Designing a nanobody against an Achromobacter AlpA regulator

How can a binder cover a largely nonpolar helix face while also satisfying an acidic side chain and the exposed backbone of a neighbouring loop? That is the problem posed by this site on an AlpA family transcriptional regulator from Achromobacter.

Target sequence: MLEPDMPPSYPPRLIAIEDVRRILGLKNSAIHAKVASGELPAPIKFGESRRAAARWIESEIACYVMAKAAARRVFNAAPSDETA

Starting nanobody: EVQLQASGGGLVQAGGSLRLSCAASGRTSSIKATAWFRQAPGKEREFVTAIRWSDGRTSYTDSVKGRFTISRDNAKNTVYLEMNSLKPEDTAVYYCATSLANFGEIPENPVAYMYWGQGTQVTVSS

A model of the two together, with the target as the first chain:
Amino acid sequence: MLEPDMPPSYPPRLIAIEDVRRILGLKNSAIHAKVASGELPAPIKFGESRRAAARWIESEIACYVMAKAAARRVFNAAPSDETA
Amino acid sequence: EVQLQASGGGLVQAGGSLRLSCAASGRTSSIKATAWFRQAPGKEREFVTAIRWSDGRTSYTDSVKGRFTISRDNAKNTVYLEMNSLKPEDTAVYYCATSLANFGEIPENPVAYMYWGQGTQVTVSS
Repeated sequence: MLEPDMPPSYPPRLIAIEDVRRILGLKNSAIHAKVASGELPAPIKFGESRRAAARWIESEIACYVMAKAAARRVFNAAPSDETA
Repeated sequence: EVQLQASGGGLVQAGGSLRLSCAASGRTSSIKATAWFRQAPGKEREFVTAIRWSDGRTSYTDSVKGRFTISRDNAKNTVYLEMNSLKPEDTAVYYCATSLANFGEIPENPVAYMYWGQGTQVTVSS
């Protein structure tokens, strides 16, 4: 449960694509595709070039994972579980 | 990071109207959805409504359909909640929240919302 007050302003923890791979269990190409489609939160780029380092905010990735887990279908659920 | 400022709450008579605002700053180009949640004294926080930024699609909880309207002003990075025909049961602190991920469906679970405003009080007297 989130607090009503804004959290203290800290520098957010940044993680590299290696960490994102480990957290999501996906390869680089899948991660880049999900960023391009808007499914996964976009990274912060350190520079203007295509080769510039990209880092993700760890809490945004964590929230994405928790939200996906909360939305997952339960295959053992009763037949009334209808999704579009 | 995204910062949200919710405003526009107040005291109003039953049957009255209010307009809430949720102004976003920071990485606003990354926002995929904005939602309003509310929490009445002694109750759990509940989903009220949400708007998807890409296409303007909306979702409403049943108890507010036909009375509340969510909208977005792209130029101001601001989402509004117009509340009409207010009832004492609508009394709560209203929070806006944003998600930076597209989940296909508009999420109603608070866990999907990554950044939250401080809330604005709405009080409806009979």

All structures and outcomes here come from computer models, and none is measured. Numbering runs sequentially along each chain, without an antibody scheme, and residues belong to the binder unless labelled as the target's. Each variant is made from the baseline, the best design so far.

Does A101T/V111A/Y115F hold the target more firmly than the starting design does? Prediction: No, far less firmly. Originally, A101 rests against target P41, V111 meets target M66 and A67, and Y115 hydrogen-bonds to target E60. The variant cannot be placed reliably. Phenylalanine lacks tyrosine's hydroxyl, which may matter, but the other mutations could also contribute.

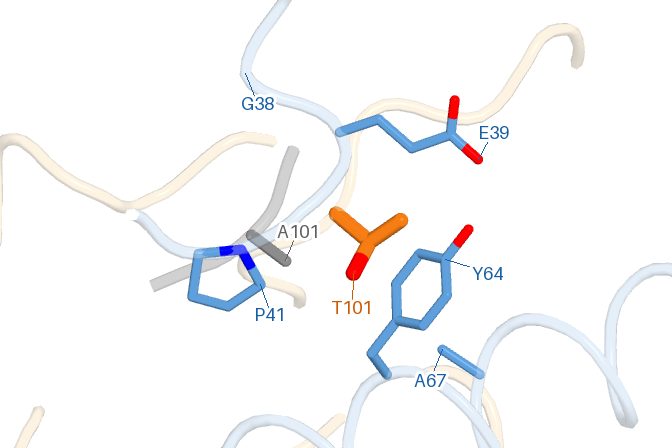
A101T near target G38, E39 and P41, with the old side chain gray, the new one orange and target residues blue. Only one of the repeated predictions is pictured each time, with dashes for its possible hydrogen bonds; the text goes by what most predictions agree on, which may be fewer bonds.

What does F103V/V111P/Y113W do to predicted affinity? Prediction: It raises it, and this variant becomes the baseline. V103 keeps phenylalanine's contacts with target Y64, A67 and K68. P111 retains target M66 but gives up A67, while W113, like the tyrosine before it, only grazes target C63.

The binder also shifts: framework residue R45 now meets target P4, P107 reaches target A67, and N109 hydrogen-bonds to the backbone of target M66. A smaller side chain and a stiffening proline may help the CDR3 loop settle, though no mutation can be credited alone.

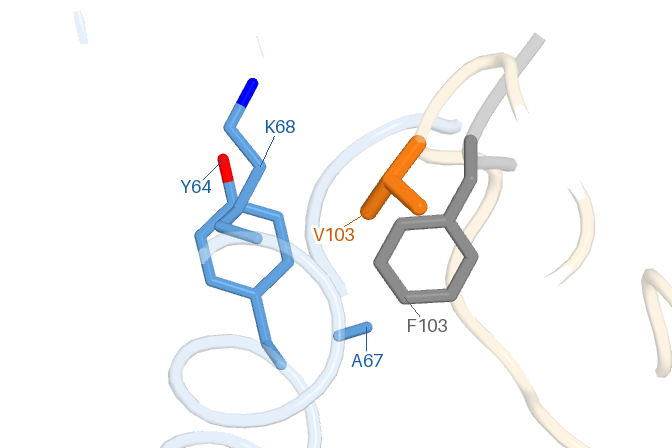
F103V beside target Y64, A67 and K68.

Is P107G/P111L/M114F a better, worse or equivalent binder? Prediction: A much worse one. The baseline's prolines touch target A67 and M66, and M114 nestles among target P41, E60, C63 and Y64. No dependable arrangement emerges for the variant. Removing the prolines may loosen the loop, and a rigid ring may not fit where flexible methionine does.

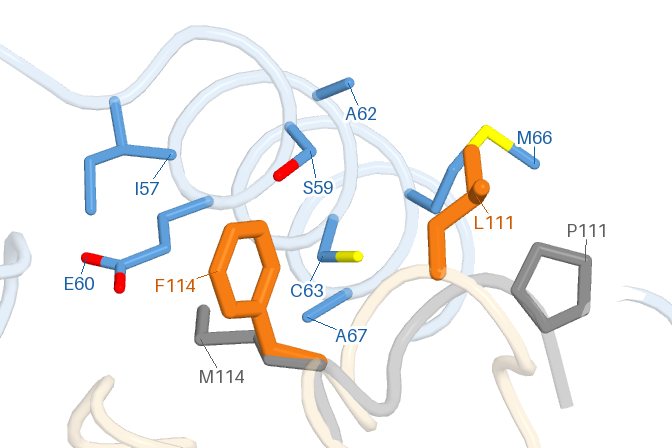
M114F and P111L, overlaid on the baseline pose, near target E60, C63 and M66.

Where does N102G/V103Y/Y115F land relative to the baseline? Prediction: Far below it. N102 pairs its backbone with that of target G38 and E39, and V103 lies against the target helix, but the variant's placement is uncertain. Glycine could make that backbone too mobile, and position 115 again loses its hydroxyl. Bulk at 103 is a less obvious culprit, since phenylalanine fits there in the starting design.

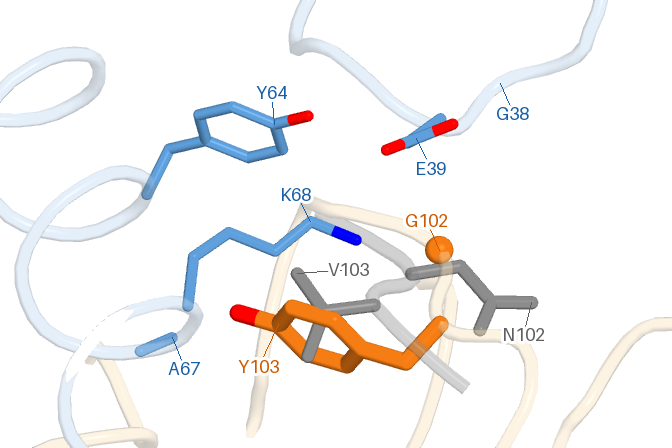
V103Y and N102G near target G38, E39, Y64 and K68.

Would swapping the baseline for L100K/N102F/Y115W improve our hit? Prediction: No, it is a large setback. L100's nonpolar contact with target P41 and the hydrogen bonds from N102 and Y115 give way to an unresolved interface. Lysine's charge may be costly beside proline, and tryptophan's differently placed donor may miss target E60.

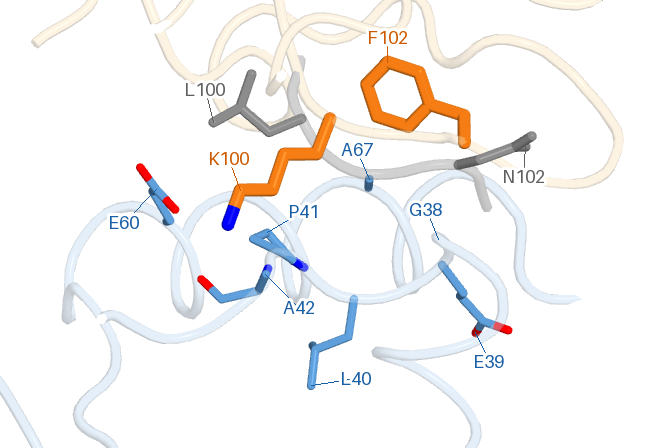
N102F and L100K, overlaid on the baseline pose, near target G38, E39 and P41.

How does N109S/P111V/A112V alter recognition of the target? Prediction: Recognition worsens sharply. V111 still touches target M66, and V112 keeps alanine's contacts with target M66 and A67. However, S109 loses the hydrogen bond to the target M66 backbone, and the unchanged P107 leaves target A67. Serine may be too short, or the valines may reshape the loop.

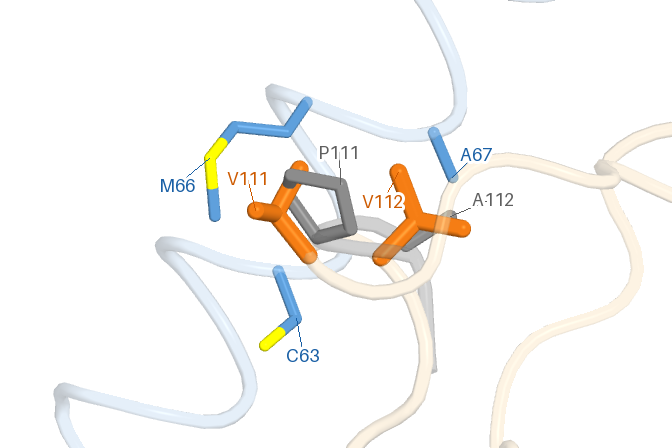
A112V and P111V beside target C63, M66 and A67.

Is the target held more firmly by L100M/A112Y/Y115L? Prediction: No, much less firmly. In the baseline, small A112 sits against target M66 and A67, with L100 on target P41. The variant finds no convincing fit. Tyrosine may crowd the helix, and leucine cannot replace Y115's hydrogen bond to target E60.

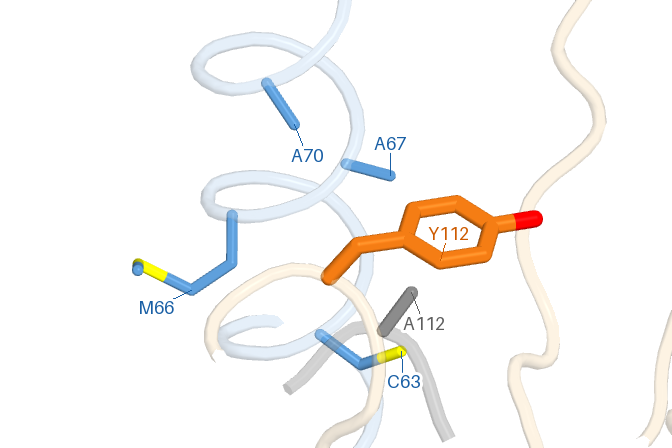
A112Y beside target M66, A67 and A70.

What happens to predicted affinity with R27K/N102L/N109D? Prediction: It falls steeply. R27 forms a salt bridge with target E60, while N102 and N109 bond to the target's backbone. The new contacts cannot be assigned. Lysine preserves the charge at 27, but aspartate lacks asparagine's side-chain donor, possibly undoing the bond to target M66.

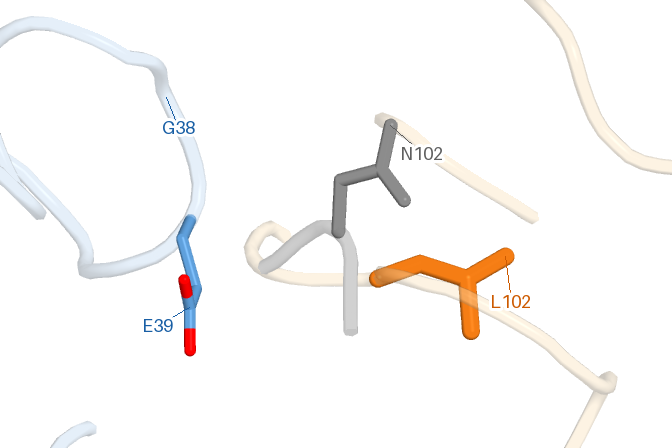
N102L beside target G38 and E39.

Does N109L/A112F/M114F make a better, worse or equivalent binder? Prediction: A far worse one. The original residues line the target helix around C63, M66 and A67, whereas their replacements have no trustworthy placement. Even a nonpolar surface demands the right shape, and these rings may overfill the space while leucine removes a polar group.

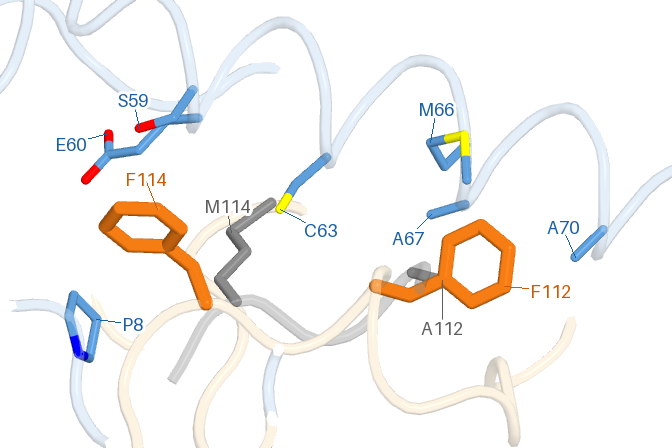
M114F and A112F near target E60, C63, M66 and A67.

Where does R27N/A33D/P110S stand against the baseline? Prediction: Above it, so these mutations are carried forward into a new baseline. N27 gives up arginine's salt bridge with target E60 and gains no lasting contact. Positions 33 and 110 make no consistent target contact before or after. The salt bridge appears dispensable here, but the contacts do not explain the gain.

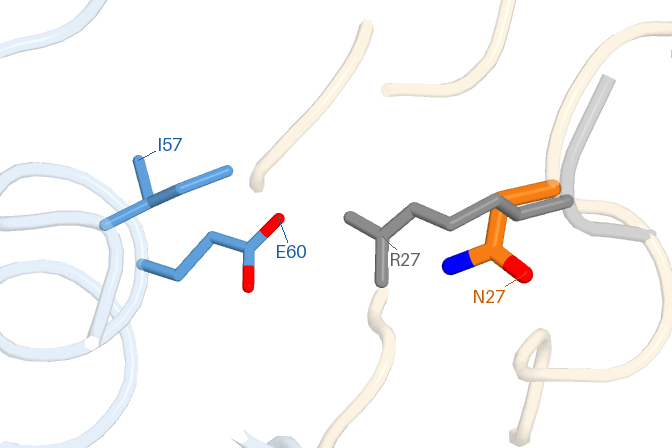
R27N near target I57 and E60.

Would moving to N102S/A112R/Y115N improve the design? Prediction: No, it is a major setback. The baseline's contacts with the target loop and helix give way to an uncertain fit. Arginine brings bulk and charge where alanine meets nonpolar target M66 and A67, and asparagine at 115 may fall short of target E60.

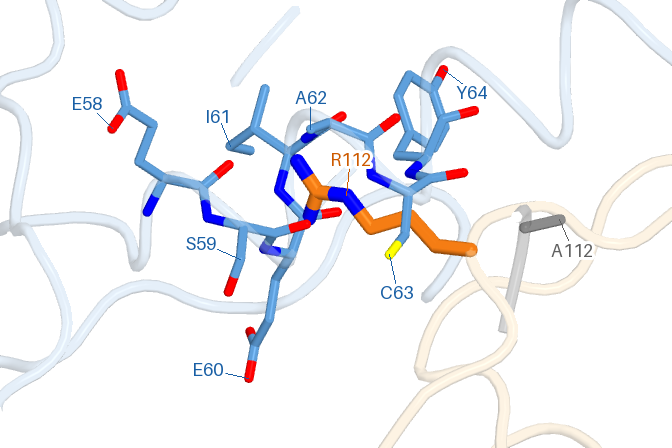
A112R, overlaid on the baseline pose, near target A62, C63 and Y64.

How does L100W/N102D/M114F change recognition? Prediction: It deteriorates greatly. L100 and M114 both touch target P41 in the baseline, but the variant has no clear binding position. Larger rings may collide there, and D102 could be repelled by target E39.

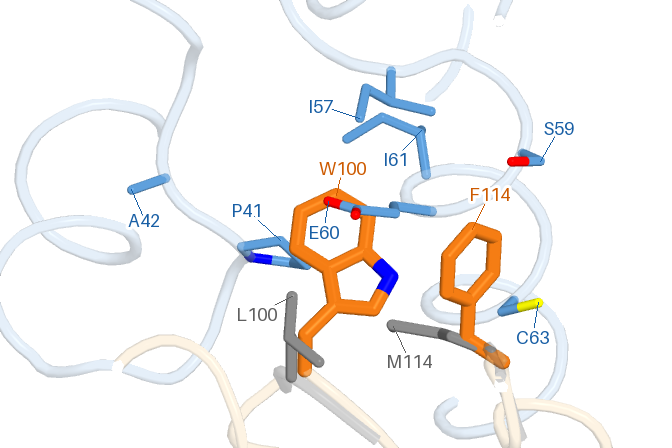
M114F and L100W, overlaid on the baseline pose, near target P41, E60 and C63.

Does L100P/N102R/Y115A grip the target more firmly? Prediction: No, far less firmly. The contact from L100 to target P41 and the hydrogen bonds at 102 and 115 can no longer be traced with confidence. Proline may distort the backbone approaching target G38 and E39, while alanine removes the ring and hydroxyl that meet target E60.

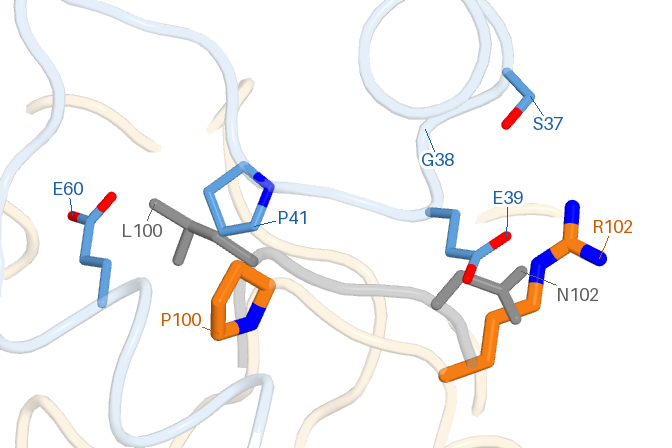
N102R and L100P, overlaid on the baseline pose, near target G38, E39 and P41.

What does K32L/P107F/Y115V do to expected affinity? Prediction: It lowers it greatly. K32, in CDR1, lies against target G38, and P107 against target A67. The variant's interface is undetermined. Phenylalanine may disrupt a compact turn, and valine offers target E60 no side-chain hydrogen bond.

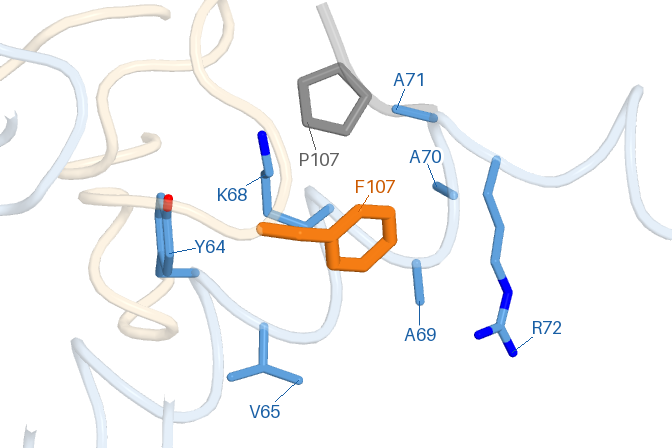
P107F, overlaid on the baseline pose, near target Y64, K68 and A71.

Is K32D/V103K/Y115R better, worse or equivalent as a binder? Prediction: Much worse. Charges change at positions touching target G38, K68 and E60, and no reliable complex results. D32 may be repelled by target E39, and K103 by target K68. Arginine could in principle pair with target E60, but it does not rescue this combination.

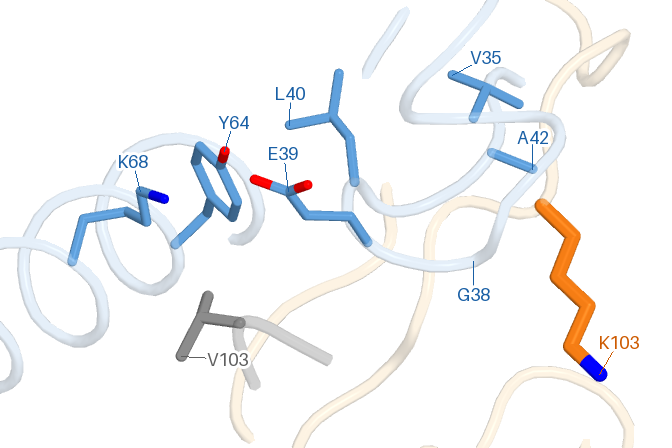
V103K, overlaid on the baseline pose, near target E39, Y64 and K68.

Where does K32R/N102R/P107Y rank against the baseline? Prediction: Far beneath it. K32 and N102 converge on target G38, and P107 touches target A67. Where their replacements sit is unclear. The arginines may crowd the target loop despite its acidic E39, and tyrosine removes proline's restraint.

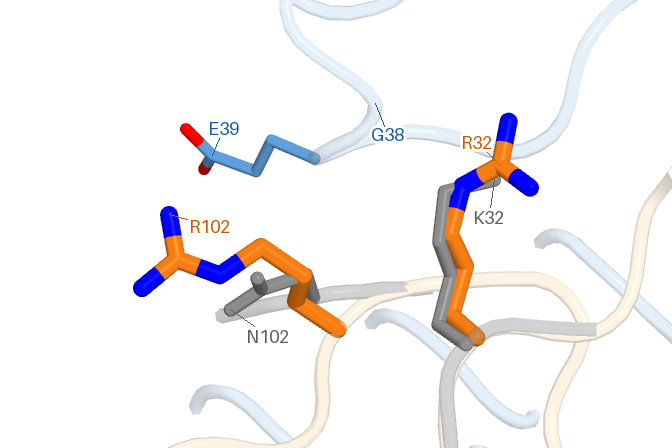
K32R and N102R, overlaid on the baseline pose, beside target G38 and E39.

Would adopting A101V/P107D/Y115S improve our hit? Prediction: No, it is a severe setback. The original residues meet target P41, A67 and E60 respectively, while the variant settles into no credible position. Branched valine may be too wide, aspartate may suit a nonpolar contact poorly, and serine's hydroxyl lacks tyrosine's reach.

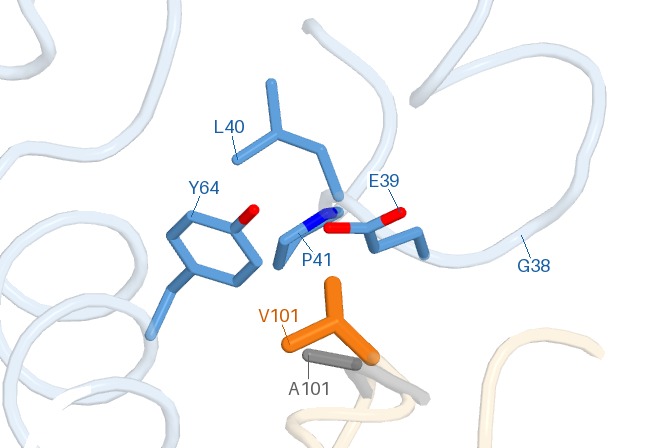
A101V, overlaid on the baseline pose, near target E39, P41 and Y64.

The best design overall combines F103V/V111P/Y113W with R27N/A33D/P110S. It is predicted to bind far better than the start, with moderate confidence in its modelled interface.

Final sequence: EVQLQASGGGLVQAGGSLRLSCAASGNTSSIKDTAWFRQAPGKEREFVTAIRWSDGRTSYTDSVKGRFTISRDNAKNTVYLEMNSLKPEDTAVYYCATSLANVGEIPENSPAWMYWGQGTQVTVSS

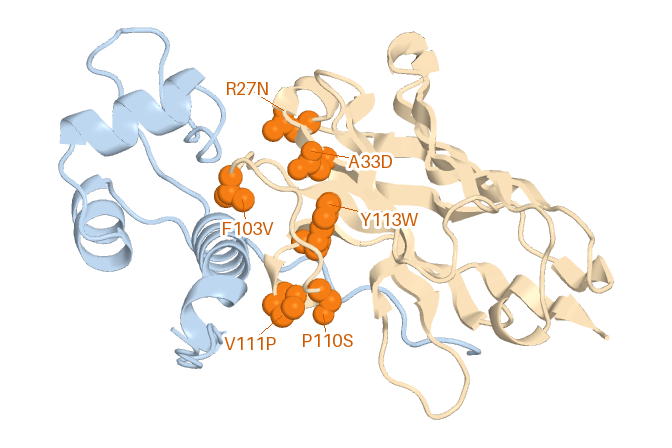
The final complex, with the target pale blue, the binder pale orange and side chains that differ from the start as orange spheres.

For this target, the predictions favor a closely fitted interface carried by CDR3, with K32 of CDR1 touching target G38. Nonpolar side chains of modest size do most of the covering: L100 and A101 at target P41, V103 along target Y64, A67 and K68, and flexible M114 between the target's loop and helix. Compact P107, P111 and A112 cover target M66 and A67. The favored polar contacts join the N102 backbone to target G38 and E39, N109 to the target M66 backbone, and Y115 to target E60. A salt bridge from position 27 appears optional.

The predictions disfavor combinations that replace N102 or Y115, enlarge A101 or A112, put phenylalanine at 114, remove the prolines at 107 and 111, or add charge at nonpolar contacts. Because the mutations always come in groups, each single-position preference remains an inference.